# Designing a nanobody against a TrmB domain protein

The target is a transcription regulator TrmB N-terminal domain-containing protein from the Microgenomates group.

Target sequence: MSIQTDNLPGLLEPFGLSQEEARIYLYLVEKRITTALSVSRHLHLGRTKVYRLLDKLIEKQLAVQRVDSAGFKFVANDPSQLDILLFRKEGEVAVLRKSLPQILATLKSRLGVAQPGSQIIYYRGKNGLSQVNWNLLRAKMEFASFEVATANAYLPKREAEKLRRQLVEKKIMTRTITNRKIIESFTEVSEMVSQWWQIRHIPSSILKIQADIFIYNDVYTACHYLEDGDIFCFEMYNRQLAEMQKQLFENLWKQAKKMEIVNDHGKAIITK

Starting nanobody, numbered sequentially along the chain: EVQLVESGGGLVQAGGSLRLSCVASGITLGTFGNAWYRQPPGNERDWVATIGSSYTSYADSVKGRFTVSRDNAKNTLYLQMNSLEPEDTATYYCWDNQNEIWGQGTLVTVSS

Backbone model:
């Protein structure tokens, strides 16, 4: 009996398996009992690497080692062991949730007292972009933004929606200038759309927007999306620069044309 | 041509009620959301309430006492204010976020 495995390696990775571990585990499930040599030949992996990966599967209780007169054999445990791994992850999260308030209080009390002078904080990749977006919650009343056409594709929908809800809870206004002539519906947070978001269009002949830029408080932020899919962001903490950039934004804002928002999910079009 | 006009303000005793109206011309209210703000004497303008197509939202200081509503046929936004307190004394403004326009305001004075 063979098990359909076409999509399974990717689905196993969130349980803590590497792609190679997942491929070995699926082979074990299909064969029921096998040797490291058979795994090595089937998956084109070195024998030493196979033993290390099998040890990791054994640590997770997904495989067991048996010894007979022909040497070591490896057997897949019942796949219901994945439910036990999930239960353990749930327990780990519960412990962290319980301890997190005290950890935060302790760490906040140990933060340095002096506010840094001018500094640049550098971010890379999707996690860096995520942190830059979460930092927008620090805005005291609003943040101003220039947005490229493709920026929203990089932040997962669930995370973006949580951020939008928190912006509304904090009553932070978002003012956005874009080169886009049409914005498609992008959110279920209808209060953000109707009360806490203003969107204007500027022709690329006036300003070609090639990076996401955020301006709030004493912060100037830029995010660049590179050709290979990499992401580069920085935050510059400099009151004089942020104030100058805010004045430039305000001049462009006056020139930019209000877009017509046509539904509560953020669809917007240029006005005539 | 495009304007919002508030009415219904006045002097009222603490514990009393008032209903404010905001009539729009040149635009259609109710496409999305419309809001009430208030500016207490000598203070900044504060958000009071918003009504959207499927939700209402209220500042903590007015929850349970104020109700925002809208009559699309009359192109009119309302604010029903009950159990008024002296702290509610302010000029009340209607706001349309899409068109970025304010009304002229209507003064509400709540005496103790």
């Amino acid at each position: 009996m063979s098990i359909q495995t076409d999509n399974l390696p990717g689905l196993l990775e969130p349980f803590g398996l590497s792609q190679e571990e997942a491929r070995i585990y699926l082979y074990l499930v299909e064969k029921r009992i096998t040797t490291a040599l058979s795994v090595s030949r089937h998956l084109h992996l070195g024998r030493t690497k196979v033993y290390r990966l099998l040890d990791k599967l054994i640590e997770k209780q997904l495989a067991v080692q048996r010894v007979d007169s022909a040497g070591f054999k490896f057997v897949a445990n019942d796949p219901s062991q994945l439910d036990i791994l999930l239960f353990r992850k749930e327990g780990e999260v519960a412990v962290l949730r319980k301890s997190l308030p005290q950890i935060l209080a302790t760490l906040k009390s140990r933060l340095g007292v002096a506010q840094p002078g001018s500094q640049i904080i550098y971010y890379r990749g999707k996690n860096g972009l995520s942190q830059v977006n979460w930092n927008l919650l620090r805005a005291k009343m609003e943040f101003a933004s220039f947005e490229v056409a493709t920026a929203n594709a990089y932040l997962p929908k669930r995370e973006a929606e949580k951020l939008r809800r928190q912006l509304v809870e904090k009553k932070i206004m978002t003012r956005t200038i874009t080169n886009r002539k049409i914005i498609e519906s992008f959110t279920e947070v209808s209060e953000m759309v109707s009360q806490w978001w203003q969107i204007r269009h500027i022709p690329s002949s006036i300003l070609k927007i090639q990076a996401d830029i955020f301006i709030y408080n004493d912060v100037y932020t830029a995010c660049h999306y590179l050709e290979d899919g990499d992401i580069f962001c920085f935050e510059m903490y400099n009151r004089q620069l942020a104030e100058m950039q805010k004045q430039l934004f305000e001049n462009l804002w006056k020139q930019a044309k209000k877009m017509e928002i046509v539904n509560d999910h953020g669809k917007a079009i240029i006005t005539k | 041509e495009v304007q919002l006009v508030e009415s219904g303000g006045g002097l009222v005793q603490a514990g009393g009620s008032l209903r404010l109206s905001c009539v729009a011309s040149g635009i259609t209210l109710g496409t999305f959301g419309n809001a009430w703000y208030r500016q207490p004497p000598g203070n900044e303008r504060d958000w009071v309430a918003t009504i959207g197509s499927s939700y209402t939202s209220y500042a903590d200081s007015v929850k349970g006492r104020f109700t925002v509503s809208r009559d699309n046929a009359k192109n009119t936004l309302y604010l029903q204010m009950n159990s008024l307190e002296p702290e509610d004394t302010a000029t009340y403004y209607c706001w349309d976020n899409q068109n970025e326009i304010w009304g002229q305001g209507t003064l509400v004075t709540v005496s103790s």

All structures and binding effects described here are inferred by computation, and none has been observed experimentally.

## 1. G33S

Is the G33S mutant, altered in the nanobody's CDR1, predicted to be the better binder? No, it is predicted to be worse, and the starting sequence remains the working design.

Gly33 only grazes the target's Ser194, and with serine in its place the complex cannot be modelled reliably. There may be little room for a side chain here, or the loop may need glycine's flexibility.

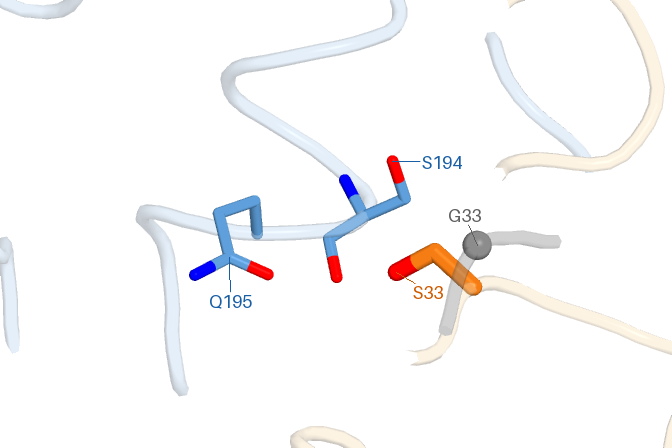
G33S beside target Ser194 and Gln195, with the old side chain gray, the new one orange and target residues blue, as in all the close-ups. In every panel, a dashed line is a polar contact in that particular model; some don't hold up in repeat predictions, and the text doesn't count them.

## 2. F32Y

Relative to the working design, would F32Y in CDR1 be expected to raise or lower binding? Lower it, most likely, so Phe32 stays.

The phenylalanine lies against a target loop made of Ile261, Val262, Asn263 and Asp264. Tyrosine adds just a hydroxyl, yet the mutant finds no convincing placement. A longer rigid side chain may fit awkwardly, though that is a guess.

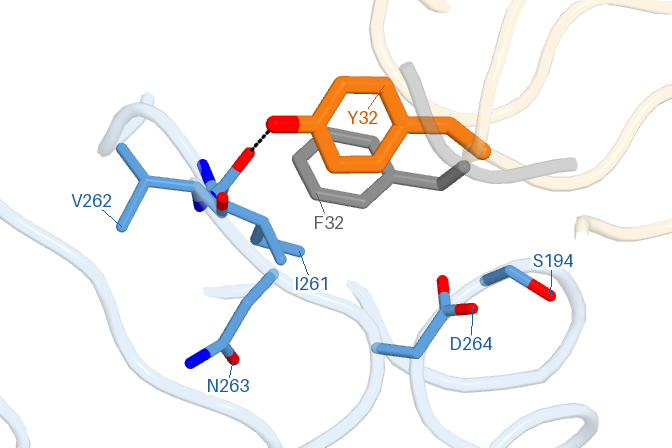
F32Y with target Ser194 and Ile261 through Asp264.

## 3. S57P

True or false: S57P, in CDR2, is predicted to outperform the working design. False, it is expected to bind far worse and is dropped.

Ser57 hydrogen-bonds to Glu191 on a target helix. Proline has no donor to offer that carboxylate and also constrains the backbone. Either could explain why no dependable binding arrangement emerges.

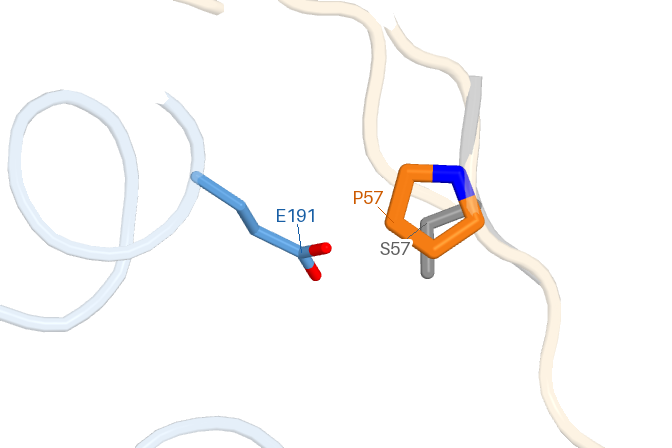
S57P laid onto the earlier design's pose, near target Glu191.

## 4. Y55T

What is the call on Y55T in CDR2: keep, cut or indifferent? Cut, since predicted binding worsens sharply.

Tyr55 rests on the target's Ser190 and Glu191 and hydrogen-bonds to Ser194. The mutant's position on the target is uncertain. Threonine has a hydroxyl too, but is probably too short to reach the same partner or cover the helix as a ring does.

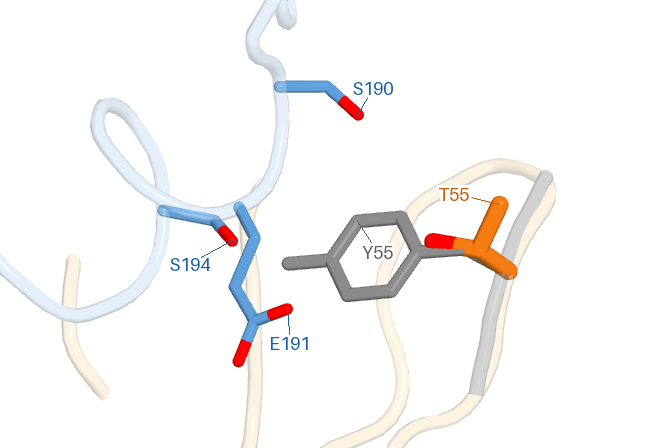
Y55T laid onto the earlier design's pose, with target Ser190, Glu191 and Ser194.

## 5. W95Q

Is W95Q, in CDR3, predicted to give the better binder? Yes, and this mutant becomes the working design.

For all its bulk, Trp95 merely brushes the target's Gln198. Glutamine instead hydrogen-bonds to target Gln195, and the nanobody's Asn97 gains a bond to that same residue's backbone. A slim amide seems to suit this polar patch better than a large, little-used ring.

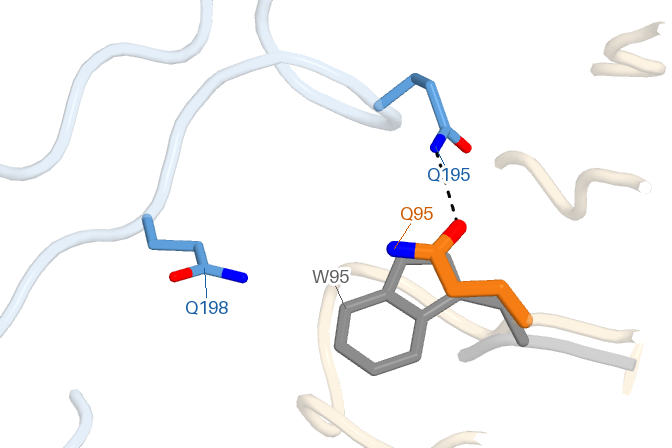
W95Q with target Gln195 and Gln198.

## 6. Y55L

Would Y55L in CDR2 be expected to raise or lower binding relative to the new working design? Lower it, most likely, so the tyrosine is retained.

Tyr55 now leans on target Glu191 and still bonds to Ser194. Leucine does neither and makes only glancing contact with Ser190. Together with the threonine result, this suggests that neither a hydroxyl nor hydrophobic bulk is enough alone, whereas tyrosine supplies both at the necessary reach.

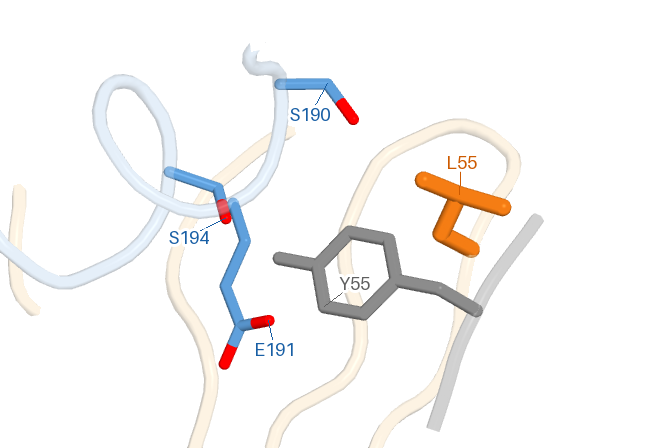
Y55L with target Ser190, Glu191 and Ser194.

## 7. N97K

True or false: N97K, in CDR3, would beat the working design in predicted binding. False, it falls far short and is discarded.

Asn97 hydrogen-bonds to the target backbone at Ser194, Gln195 and Trp197, bonds to Gln198 as well, and nestles against Gln195. Its compact amide can both donate and accept, while lysine's long, charged side chain only donates. The mutant cannot be placed with confidence, plausibly because this network is broken.

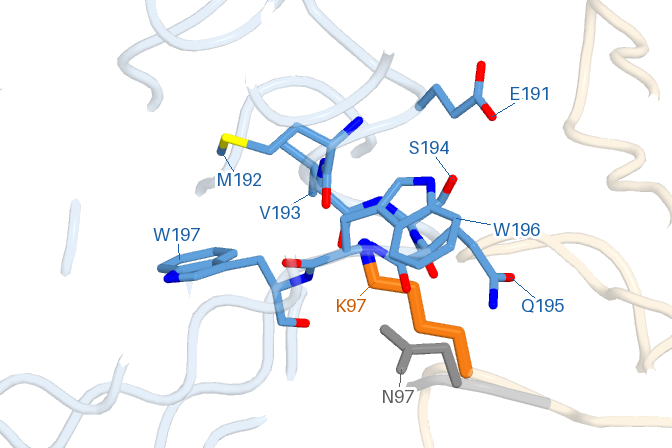
N97K laid onto the earlier design's pose, with target Glu191 through Trp197.

## 8. G30S

Keep, cut or indifferent: where does G30S in CDR1 fall? Keep, because predicted binding improves greatly, and the working design now carries W95Q+G30S.

Neither Gly30 nor Ser30 touches the target consistently, and the nanobody's Gln98 even loses its packing against target Ile261. The contacts do not explain this gain. Serine might steady the loop by restricting its backbone, but that is conjecture.

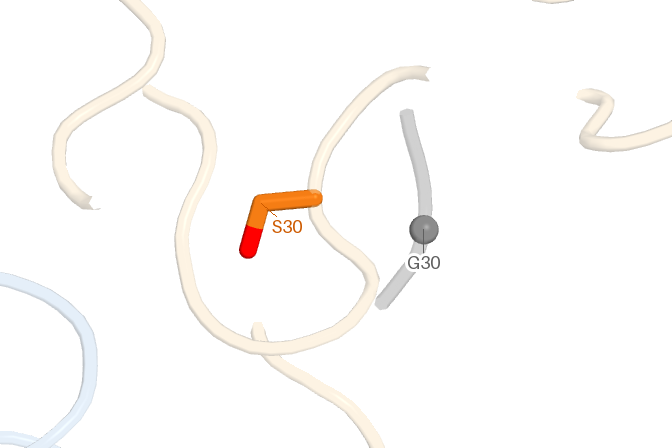
G30S, with the old binder laid onto the new pose and no target residue close enough to draw.

## 9. F32R

Is the CDR1 mutant F32R predicted to bind better than the working design? Yes, and the mutation is carried forward to give W95Q+G30S+F32R.

In the previous design, Phe32 contacts target Ser194, Val262, Asn263 and Asp264, and its backbone hydrogen-bonds to Ser194. Arginine keeps that bond and lies along Ile261, Val262 and Asn263. It also adds hydrogen bonds to the backbone of Ile261 and Val262 and a salt bridge with Asp264. A flexible, positively charged donor appears well matched to this loop's exposed backbone and acidic side chain.

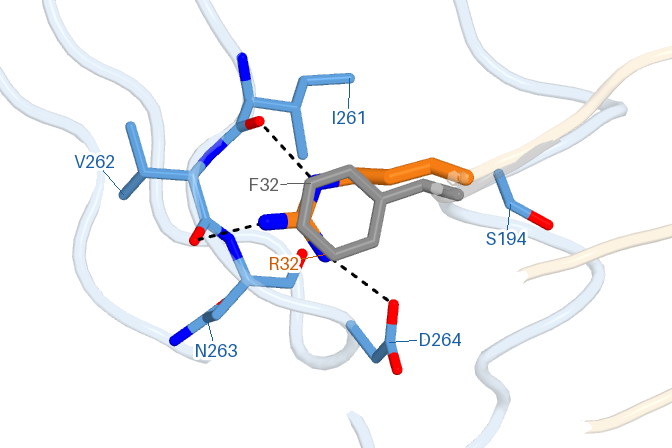
F32R with target Ser194 and Ile261 through Asp264.

## 10. G33H

Should we expect G33H in CDR1 to raise or lower binding? Lower it, and by a lot, so Gly33 stays.

The glycine sits in light contact with target Ser194 and Gln195, and histidine leaves the model without a trustworthy pose. Serine was a setback and this larger ring is a bigger one, which is consistent with a tight space against the helix.

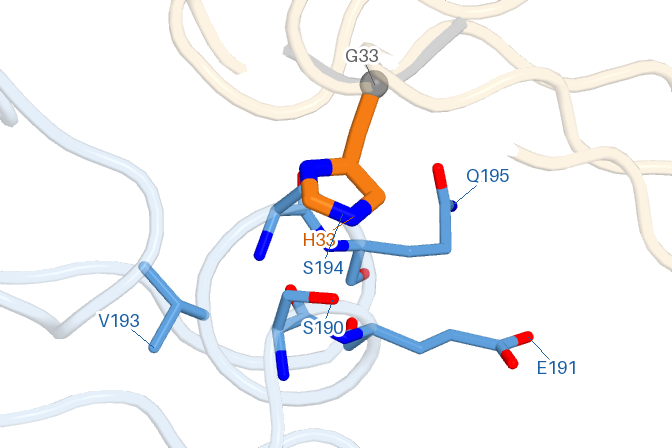
G33H laid onto the earlier design's pose, with target Ser190, Glu191 and Val193 through Gln195.

## 11. S57V

True or false: S57V, in CDR2, is expected to bind the target better than the working design. False, it is predicted to underperform, and the serine remains.

Valine trades Ser57's hydrogen bond to target Glu191 for faint contact, and the nanobody's Arg32 loses its packing against target Ile261. Like proline, valine has no side-chain donor, so the hydroxyl is probably what counts here.

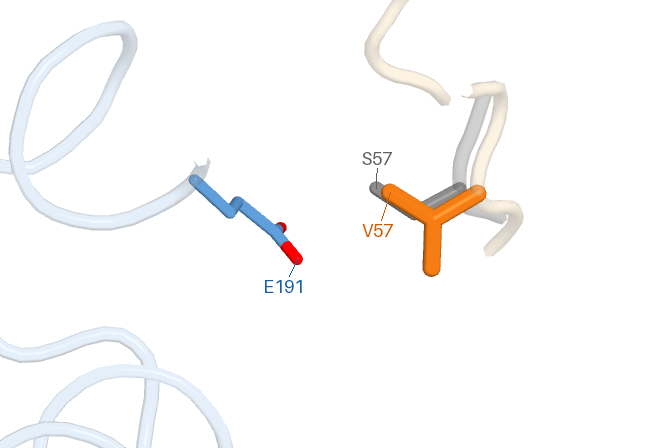
S57V beside target Glu191.

## 12. N97F

How should we call N97F in CDR3: keep, cut or indifferent? Cut, as modelled binding is far worse.

Phenylalanine presses against target Met173 and the whole stretch from Ser194 to Gln198, but makes none of Asn97's hydrogen bonds. Elsewhere, the nanobody's Thr50 gains a bond to target Gln195, and Tyr55 gains packing against Ser194. Broader contact apparently cannot make up for leaving buried polar groups without partners. As with lysine, the small amide seems hard to replace.

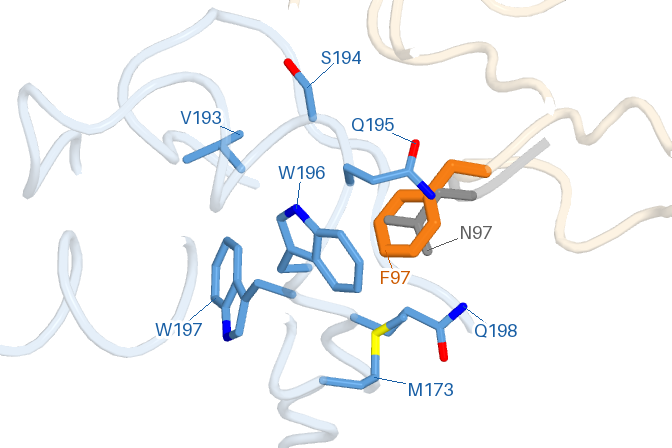
N97F with target Met173 and Val193 through Gln198.

## 13. R32Y

Is R32Y in CDR1 predicted to make the better binder? No, a much worse one, so Arg32 is kept.

Tyrosine preserves the hydrogen bonds to target Ser194 and the Val262 backbone, and lies against Val262 through Asp264. Gone are the Asp264 salt bridge and both the bond and the packing to Ile261. The nanobody's Tyr55 gains contact with target Ser190, while Asn97 loses its bond to the Gln195 backbone. Tyrosine has now trailed both phenylalanine and arginine, and the latter's advantage probably lies in its charge and multiple donors.

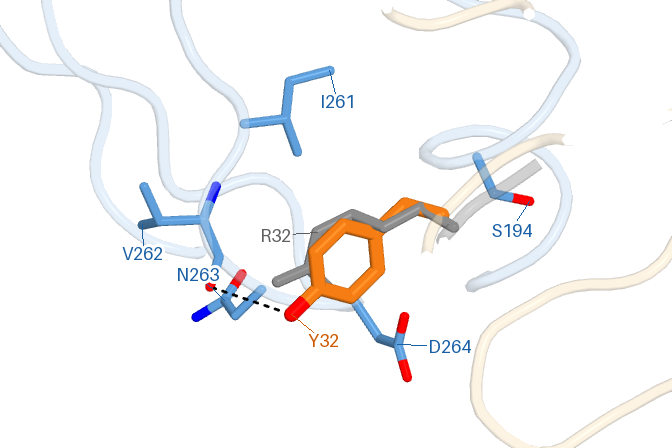
R32Y with target Ser194 and Ile261 through Asp264.

## 14. T50Q

Relative to the working design, would T50Q in CDR2 be expected to raise or lower binding? Lower it substantially, so Thr50 stays.

Threonine sits against target Gln195. Glutamine instead meets Met141 and Trp196 and hydrogen-bonds to the Lys171 backbone, with the nanobody in a different pose. The longer side chain may not fit the original arrangement, and its new contacts do not appear to compensate.

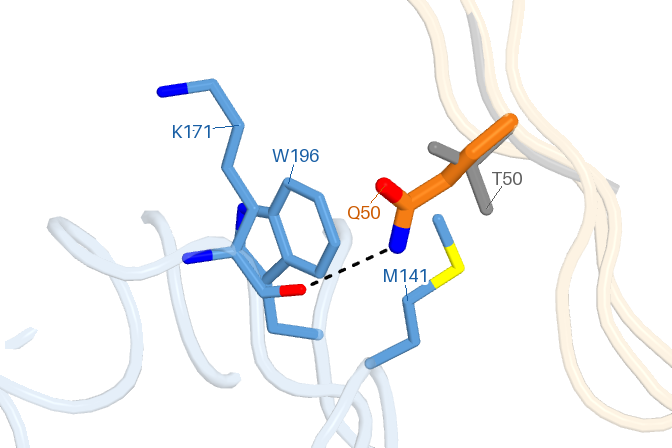
T50Q, with the old binder laid onto the new pose and target Met141, Lys171 and Trp196 drawn.

## What this target wants

The best design is W95Q+G30S+F32R, which has a confidently modelled interface and is predicted to bind far better than the start.

Final sequence: EVQLVESGGGLVQAGGSLRLSCVASGITLSTRGNAWYRQPPGNERDWVATIGSSYTSYADSVKGRFTVSRDNAKNTLYLQMNSLEPEDTATYYCQDNQNEIWGQGTLVTVSS

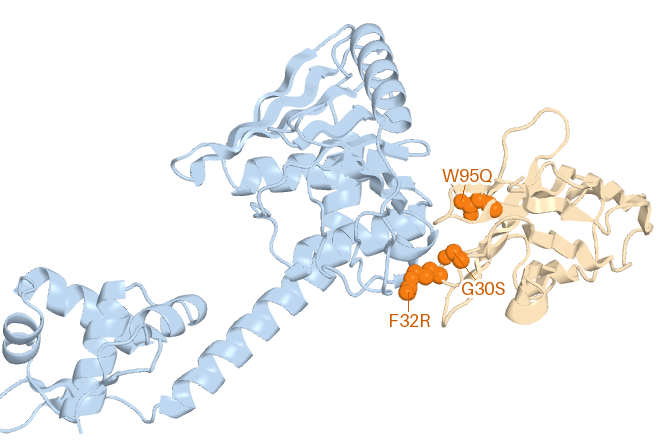
The whole final complex, with the target pale blue, the binder pale orange and the side chains that differ from the start as orange spheres.

The predictions favor well-placed polar partners for the target's Glu191 to Gln198 stretch and its Ile261 to Asp264 loop. On the nanobody, that means a positively charged arginine at 32 for the loop, a compact asparagine at 97 for the target backbone, and glutamine at 95 for Gln195. They also favor tyrosine's ring and hydroxyl at 55 and serine's hydroxyl at 57. Glycine is preferred at 33, short threonine at 50, and serine at 30, although no direct contact explains the last.

Several positions that were never varied support the modelled interface. The nanobody's Tyr37 bonds to target Gln195, Trp47 rests on Lys171 and Trp196, and Ser53 bonds to Asp264. In CDR3, Gln98 and Asn99 bond to target Ile261 and Lys258 respectively, and Glu100 forms a salt bridge with Arg200.

The predictions argue against larger side chains at 33, 50 or 97, tyrosine at 32, a shorter side chain at 55, and nonpolar replacements at 55 or 57.